Student: The target is bacterial small ribosomal subunit protein bS20: MANSQQARKRATQNTKRRLLNASQRSTMRTHIKSFIKAVESKEKDANALQADYRSATSQLDQSARRGLTHRNKAARLKSRLNRRLKEAVAES

The starting nanobody, numbered sequentially along the chain, is: QVQLQESGGGLVQAGGSLRLSCAASERLSSLQKVGWFRQAPGREREFLAQILIGLGVTYYAESVKDRTTISRDNAKNTVYLEMNNLNADDTGIYFCAASKKLYGTGVSAYDYWGQGTQVTVSS

This is the structural model for those sequences.
Amino acid sequence: MANSQQARKRATQNTKRRLLNASQRSTMRTHIKSFIKAVESKEKDANALQADYRSATSQLDQSARRGLTHRNKAARLKSRLNRRLKEAVAES
Amino acid sequence: QVQLQESGGGLVQAGGSLRLSCAASERLSSLQKVGWFRQAPGREREFLAQILIGLGVTYYAESVKDRTTISRDNAKNTVYLEMNNLNADDTGIYFCAASKKLYGTGVSAYDYWGQGTQVTVSS
Repeated sequence: MANSQQARKRATQNTKRRLLNASQRSTMRTHIKSFIKAVESKEKDANALQADYRSATSQLDQSARRGLTHRNKAARLKSRLNRRLKEAVAES
Repeated sequence: QVQLQESGGGLVQAGGSLRLSCAASERLSSLQKVGWFRQAPGREREFLAQILIGLGVTYYAESVKDRTTISRDNAKNTVYLEMNNLNADDTGIYFCAASKKLYGTGVSAYDYWGQGTQVTVSS
């Protein structure tokens, strides 16, 4: 009776944690996709492009700090975003 | 009208370093980018480095990227250029430039220019 109740409590906490982690990873991917779409559309709105870049890189940093994304993967993704921004700005 | 003032030029020994400052007459946040260029005698202005003021993202010319750093101090309305391991080919007039537009790294992408500061590298 007590062991069954404790197991149910733990299962519920694990489920909530998995859902939160999945949601945070999905948010990260959404911000990255938003920046990529903006930079590929050759959008001329300088403020919007920079805001998207800031959001995407911030989400990557947060995900790495929380352990949701391996630090090496986060670093590679940030480097790719940085390169895309630099190419877009330099292409004028 | 943004005004820019370079300082920190002068005579430097080969192998030494330069540290230039560019003071802006407006808050840096009113600009999209600040860059550094140089012009050796008889040559065209050469892009060295650029910083995006809002993001702090930096760009470097391939020829100097391994020994050059651009940075900003928003509180002082100042952008800096540091270059190490100088040689005679680094002699020239160094210019600070700025724009309220984001795109471009060439001379035509910049609207506001400083007077320039002479850097001479002695052997």

Tutor: The structures and outcomes here are all computed predictions, unverified by measurement.

Student: I'm thinking about Gly54Asp with Thr58Ser in the binder. Worth it?

Tutor: Probably not; binding is predicted to fall sharply. In CDR2, the backbones of Gly54 and Thr58 hydrogen-bond to the target's Arg54 and Lys86, respectively. The variant has no reliable placement on the target, so its contacts are unknown and neither swap can be singled out.

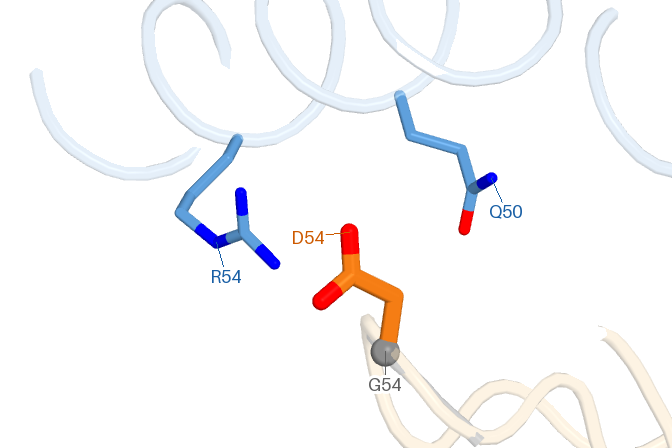
Gly54Asp overlaid on the parent's pose near Gln50 and Arg54, with the old side chain gray, the new one orange and target residues blue. Here and below, any dashes link polar atoms that lie close in one sampled model; the text counts only contacts that most of the models share.

Student: Would Leu55Ser with Val57Thr outcompete the parent sequence for the target?

Tutor: No, it is predicted to lose badly. In CDR2, Leu55 rests against the target's Gln50, Tyr53 and Arg54, and Val57 against Tyr53, Leu85 and Lys86. Both swaps bring hydroxyls into this contact, plausibly weakening its hydrophobic packing.

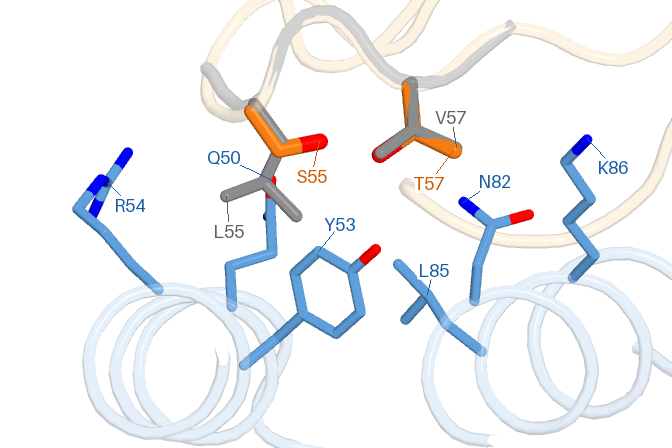
Leu55Ser and Val57Thr overlaid on the parent's pose near target Gln50, Tyr53, Arg54, Leu85 and Lys86.

Student: What's the verdict on Val57Met?

Tutor: Unfavourable, with much weaker predicted binding and no dependable pose. Methionine is still hydrophobic, so that property alone seems insufficient beside the target's Tyr53 and Leu85. Its flexible, unbranched chain may fit less well.

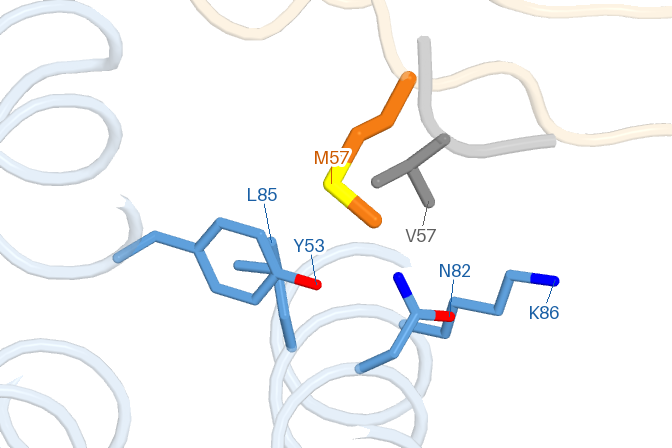
Val57Met with target Tyr53, Asn82, Leu85 and Lys86.

Student: Is Val57Thr worth trying alone?

Tutor: Probably not; a large drop in binding is expected. Threonine has nearly valine's shape but trades a methyl for a hydroxyl, which may be costly to bury against the target's Tyr53 and Leu85. This swap could account for the earlier pair's loss, leaving Leu55Ser's effect unknown.

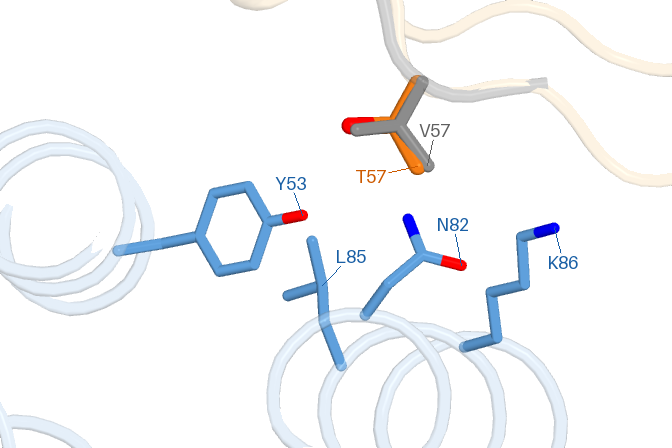
Val57Thr overlaid on the parent's pose near target Tyr53, Asn82, Leu85 and Lys86.

Student: Would Tyr103Glu beat the parent sequence?

Tutor: No, it is predicted to fall far behind. Tyr103, in CDR3, lies against the target's Lys44, Leu49, Ala88, Val89 and Ser92. Despite the lysine, that patch is largely nonpolar, and a carboxylate is probably a poor substitute for a broad ring.

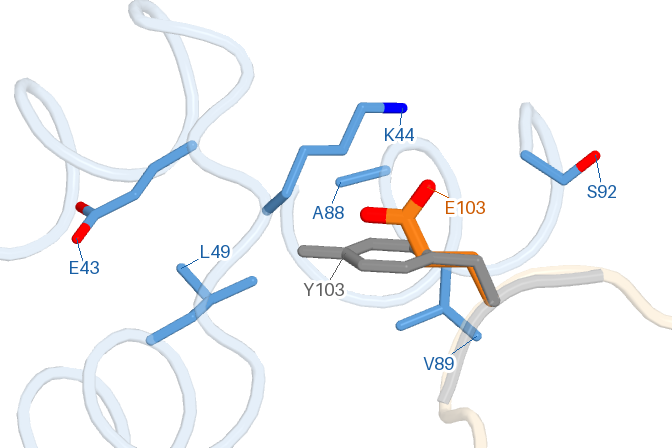
Tyr103Glu overlaid on the parent's pose near target Lys44, Leu49, Ala88, Val89 and Ser92.

Student: And the verdict on Gly104Lys?

Tutor: Strongly unfavourable for predicted binding. Gly104, in CDR3, makes a backbone-to-backbone hydrogen bond with the target's Val89. The variant's position is uncertain, but a side chain might crowd that close approach or disfavour a bend that glycine allows.

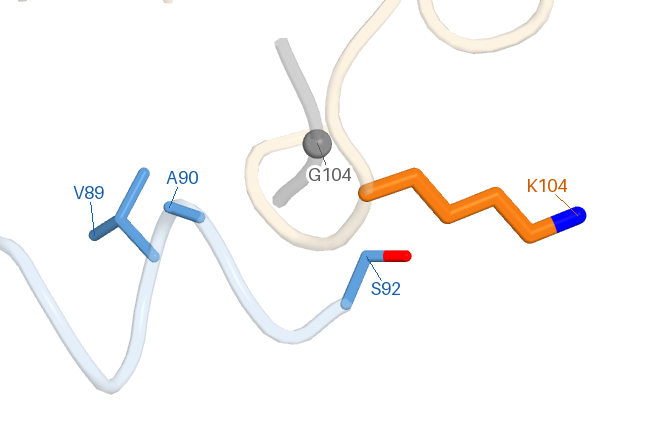
Gly104Lys overlaid on the parent's pose near target Val89, Ala90 and Ser92.

Student: What about Tyr103Phe? Worth it?

Tutor: Probably, yes. A gain in binding is predicted. The ring keeps the target's Lys44, Leu49, Ala88 and Val89, loses Ser92 and picks up Ala46. Shedding the hydroxyl plausibly suits this nonpolar patch while preserving the flat surface. Phe103 is carried into the parent sequence.

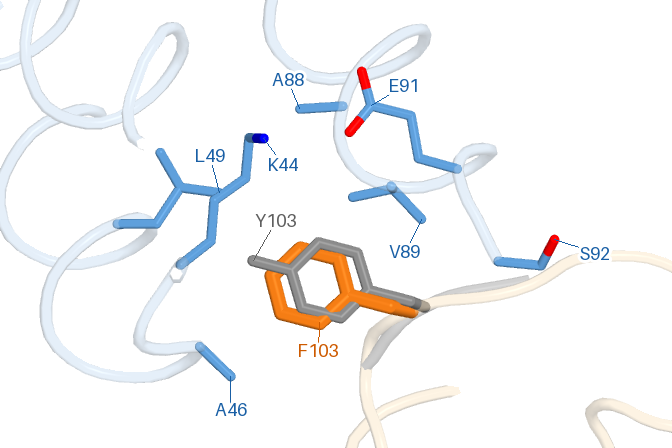
Tyr103Phe with target Lys44, Ala46, Leu49, Ala88, Val89 and Ser92.

Student: Would Leu55Gly with Gly104Asn outcompete this new parent?

Tutor: No, it is expected to lose heavily. One swap removes the side chain lying against the target's Gln50, Tyr53 and Arg54. The other adds one at Gly104, whose backbone now hydrogen-bonds to both Val89 and Glu91 of the target. Either could be responsible.

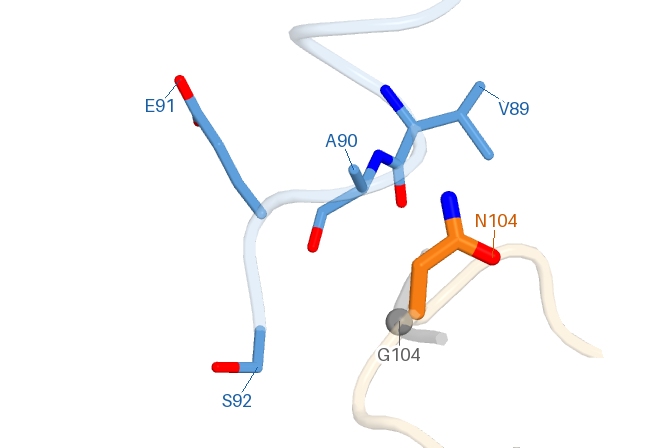
Gly104Asn overlaid on the parent's pose near target Val89, Ala90, Glu91 and Ser92.

Student: What's your verdict on Leu52Phe with Leu102Ile?

Tutor: Unfavourable, with far weaker binding predicted. Leu52 in CDR2 and Leu102 in CDR3 both touch the target's Val89, and Leu102 also reaches Ala46 and Gln50. Both replacements are hydrophobic, so shape may be the problem: phenylalanine is bulkier, and isoleucine branches closer to the backbone.

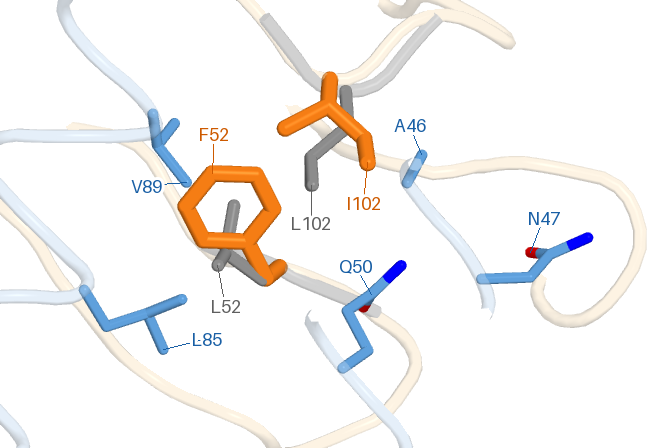
Leu102Ile and Leu52Phe overlaid on the parent's pose near target Ala46, Gln50, Leu85 and Val89.

Student: I'm considering Leu102Tyr with Thr105Lys. Worthwhile?

Tutor: Probably not; predicted binding drops steeply. Tyrosine may be too large for leucine's place among the target's Ala46, Gln50 and Val89. Lysine puts a long, charged chain where CDR3's Thr105 meets the target's Ala90. With no trustworthy pose, both explanations remain guesses.

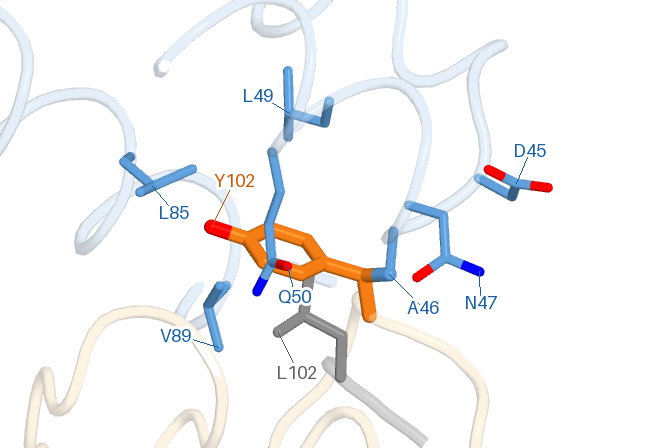
Leu102Tyr with target Ala46, Leu49, Gln50 and Val89.

Student: Could Tyr59Lys outcompete the parent sequence?

Tutor: No, it is predicted to trail by a wide margin. Tyr59, in CDR2, leans on the target's Lys86 and Val89. Lysine gives up the ring and puts a positive charge near Lys86, so lost packing and repulsion could both contribute.

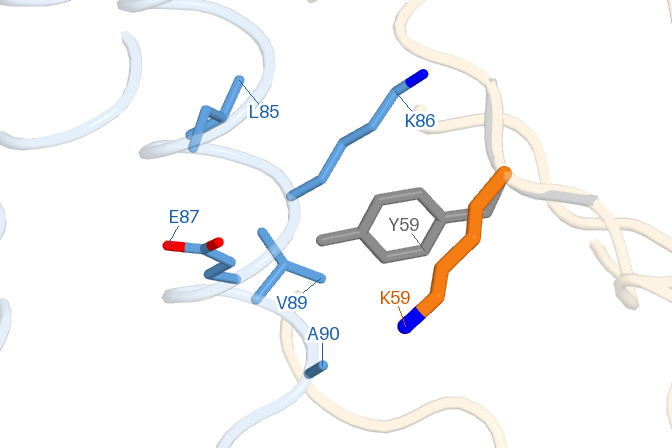
Tyr59Lys overlaid on the parent's pose near target Leu85, Lys86, Val89 and Ala90.

Student: What's the verdict on Leu55Phe with Gly104Leu?

Tutor: Unfavourable; modelled binding is much weaker. Phenylalanine adds bulk by the target's Gln50, Tyr53 and Arg54, while leucine may obstruct the backbone bonds to Val89 and Glu91. Charged, polar and hydrophobic replacements of Gly104 all appear in losing variants, which fits a need for glycine, though only lysine appears alone.

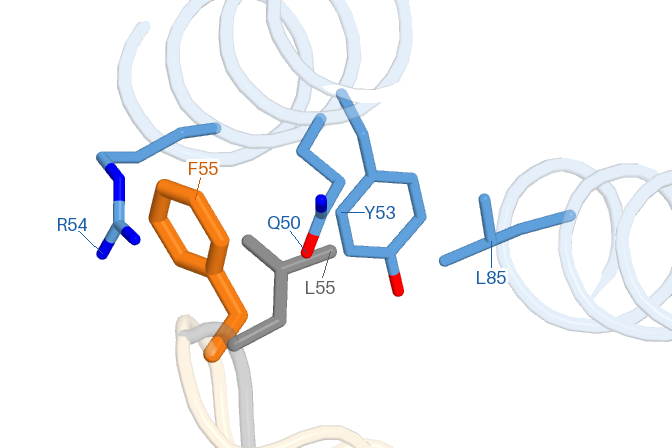
Leu55Phe overlaid on the parent's pose near target Gln50, Tyr53, Arg54 and Leu85.

Student: Is Leu52Tyr with Leu102Gly worth it?

Tutor: Probably not; a large loss of binding is predicted. Tyrosine enlarges one neighbour of the target's Val89, while glycine removes the side chain that meets Ala46, Gln50 and Val89. Leucine may fit best at both positions, but neither is changed in isolation.

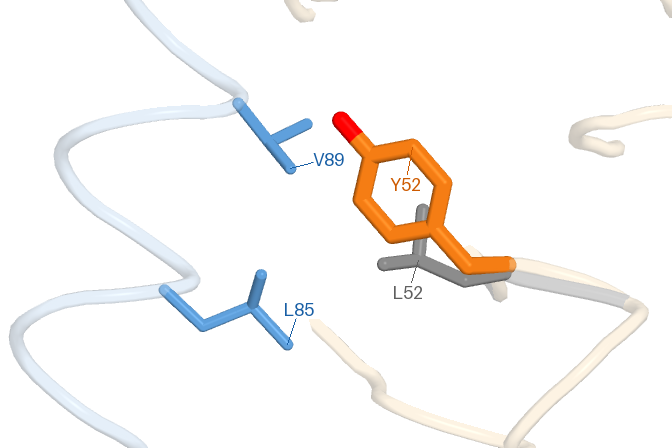
Leu52Tyr overlaid on the parent's pose near target Leu85 and Val89.

Student: Would Phe103Leu win against the parent sequence?

Tutor: No, it is expected to lose by a long way. Phe103 spans the target's Lys44, Ala46, Leu49, Ala88 and Val89, and leucine probably cannot cover the same area. Taken with the glutamate and tyrosine results, this suggests an aromatic ring matters, preferably a nonpolar one.

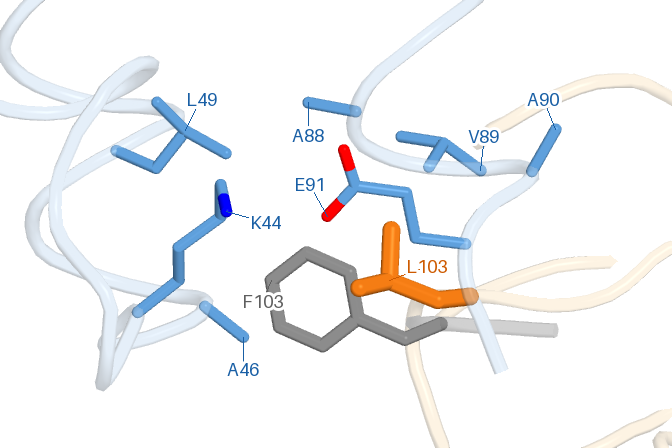
Phe103Leu overlaid on the parent's pose near target Lys44, Ala46, Leu49, Ala88 and Val89.

Student: And your verdict on Gly54Glu?

Tutor: Unfavourable, with predicted binding greatly weakened. The binder's Gly54 hydrogen-bonds through its backbone to the target's Arg54, so a salt bridge might seem within reach. Yet neither variant with an acid here settles into a convincing pose. The contacts don't explain why.

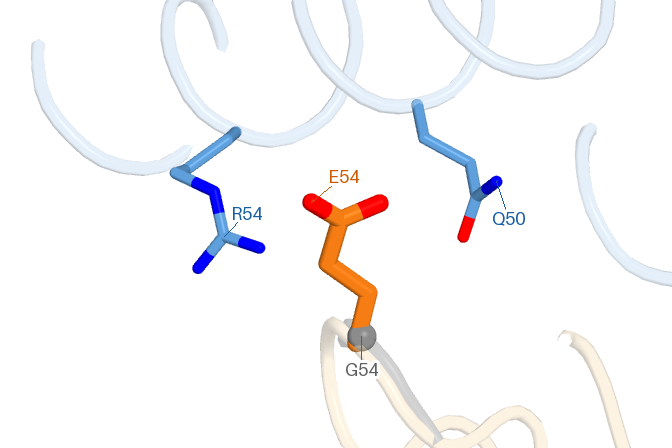
Gly54Glu overlaid on the parent's pose near target Gln50 and Arg54.

Student: I'm thinking about Gly54Tyr with Val57Leu. Worth it?

Tutor: Probably, yes; binding is predicted to improve. Tyr54 keeps the backbone hydrogen bond to the target's Arg54, adds another hydrogen bond to it, and lies against both Gln50 and Arg54. So there is room for a side chain, and a ring may offer packing that the acids cannot.

Leu57 keeps the target's Tyr53 but gives up Leu85 and Lys86, and the binder's Tyr59 loses Val89. The new contacts point toward Tyr54, but neither swap can be credited separately. Both are carried forward.

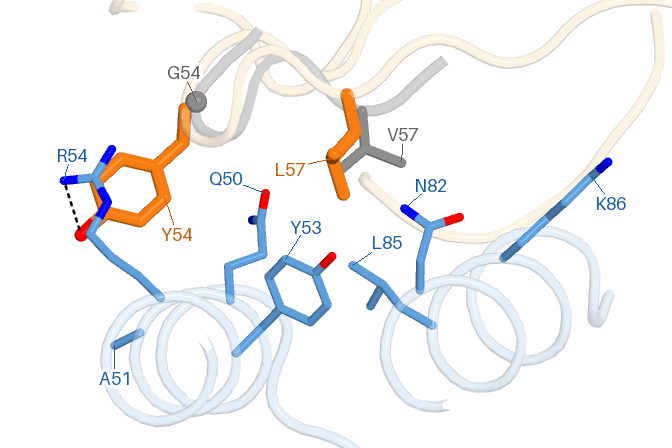
Val57Leu and Gly54Tyr with target Gln50, Tyr53, Arg54, Leu85 and Lys86.

Student: Which design comes out best overall?

Tutor: The one with Gly54Tyr, Val57Leu and Tyr103Phe. It is predicted to bind far better than the starting nanobody, though confidence in its interface is only moderate.

Its sequence is: QVQLQESGGGLVQAGGSLRLSCAASERLSSLQKVGWFRQAPGREREFLAQILIYLGLTYYAESVKDRTTISRDNAKNTVYLEMNNLNADDTGIYFCAASKKLFGTGVSAYDYWGQGTQVTVSS

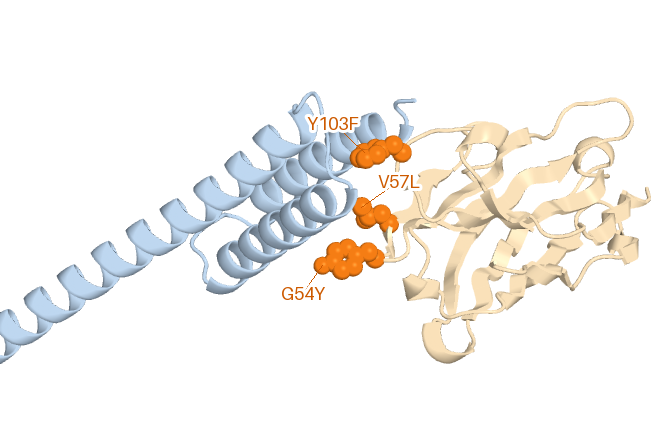
The whole final complex, with the target pale blue, the binder pale orange and the side chains that differ from the start as orange spheres.

Student: So what does this target want from a binder?

Tutor: The predictions favour close packing on its helices, supported by hydrogen bonds. In CDR3, they favour a nonpolar aromatic ring at 103 for the target's patch around Ala46, Leu49, Ala88 and Val89, and glycine at 104 for the backbone bonds to Val89 and Glu91. Leu102 and Thr105 flank these, though evidence for keeping them comes only from paired swaps, as it does for Leu52 and Leu55.

In CDR2, they favour Tyr54 together with Leu57, joining Leu55 around the target's Gln50, Tyr53 and Arg54, with Tyr59's ring against Lys86. CDR1's Gln32, never varied, adds hydrogen bonds to the target's Asn47 and Gln50.

They argue against acids at binder positions 54 and 103, even with basic target residues nearby, and against lysine at 59 or 104. Similar-looking replacements also need care: threonine or methionine at 57 and leucine at 103 are each predicted to weaken binding sharply.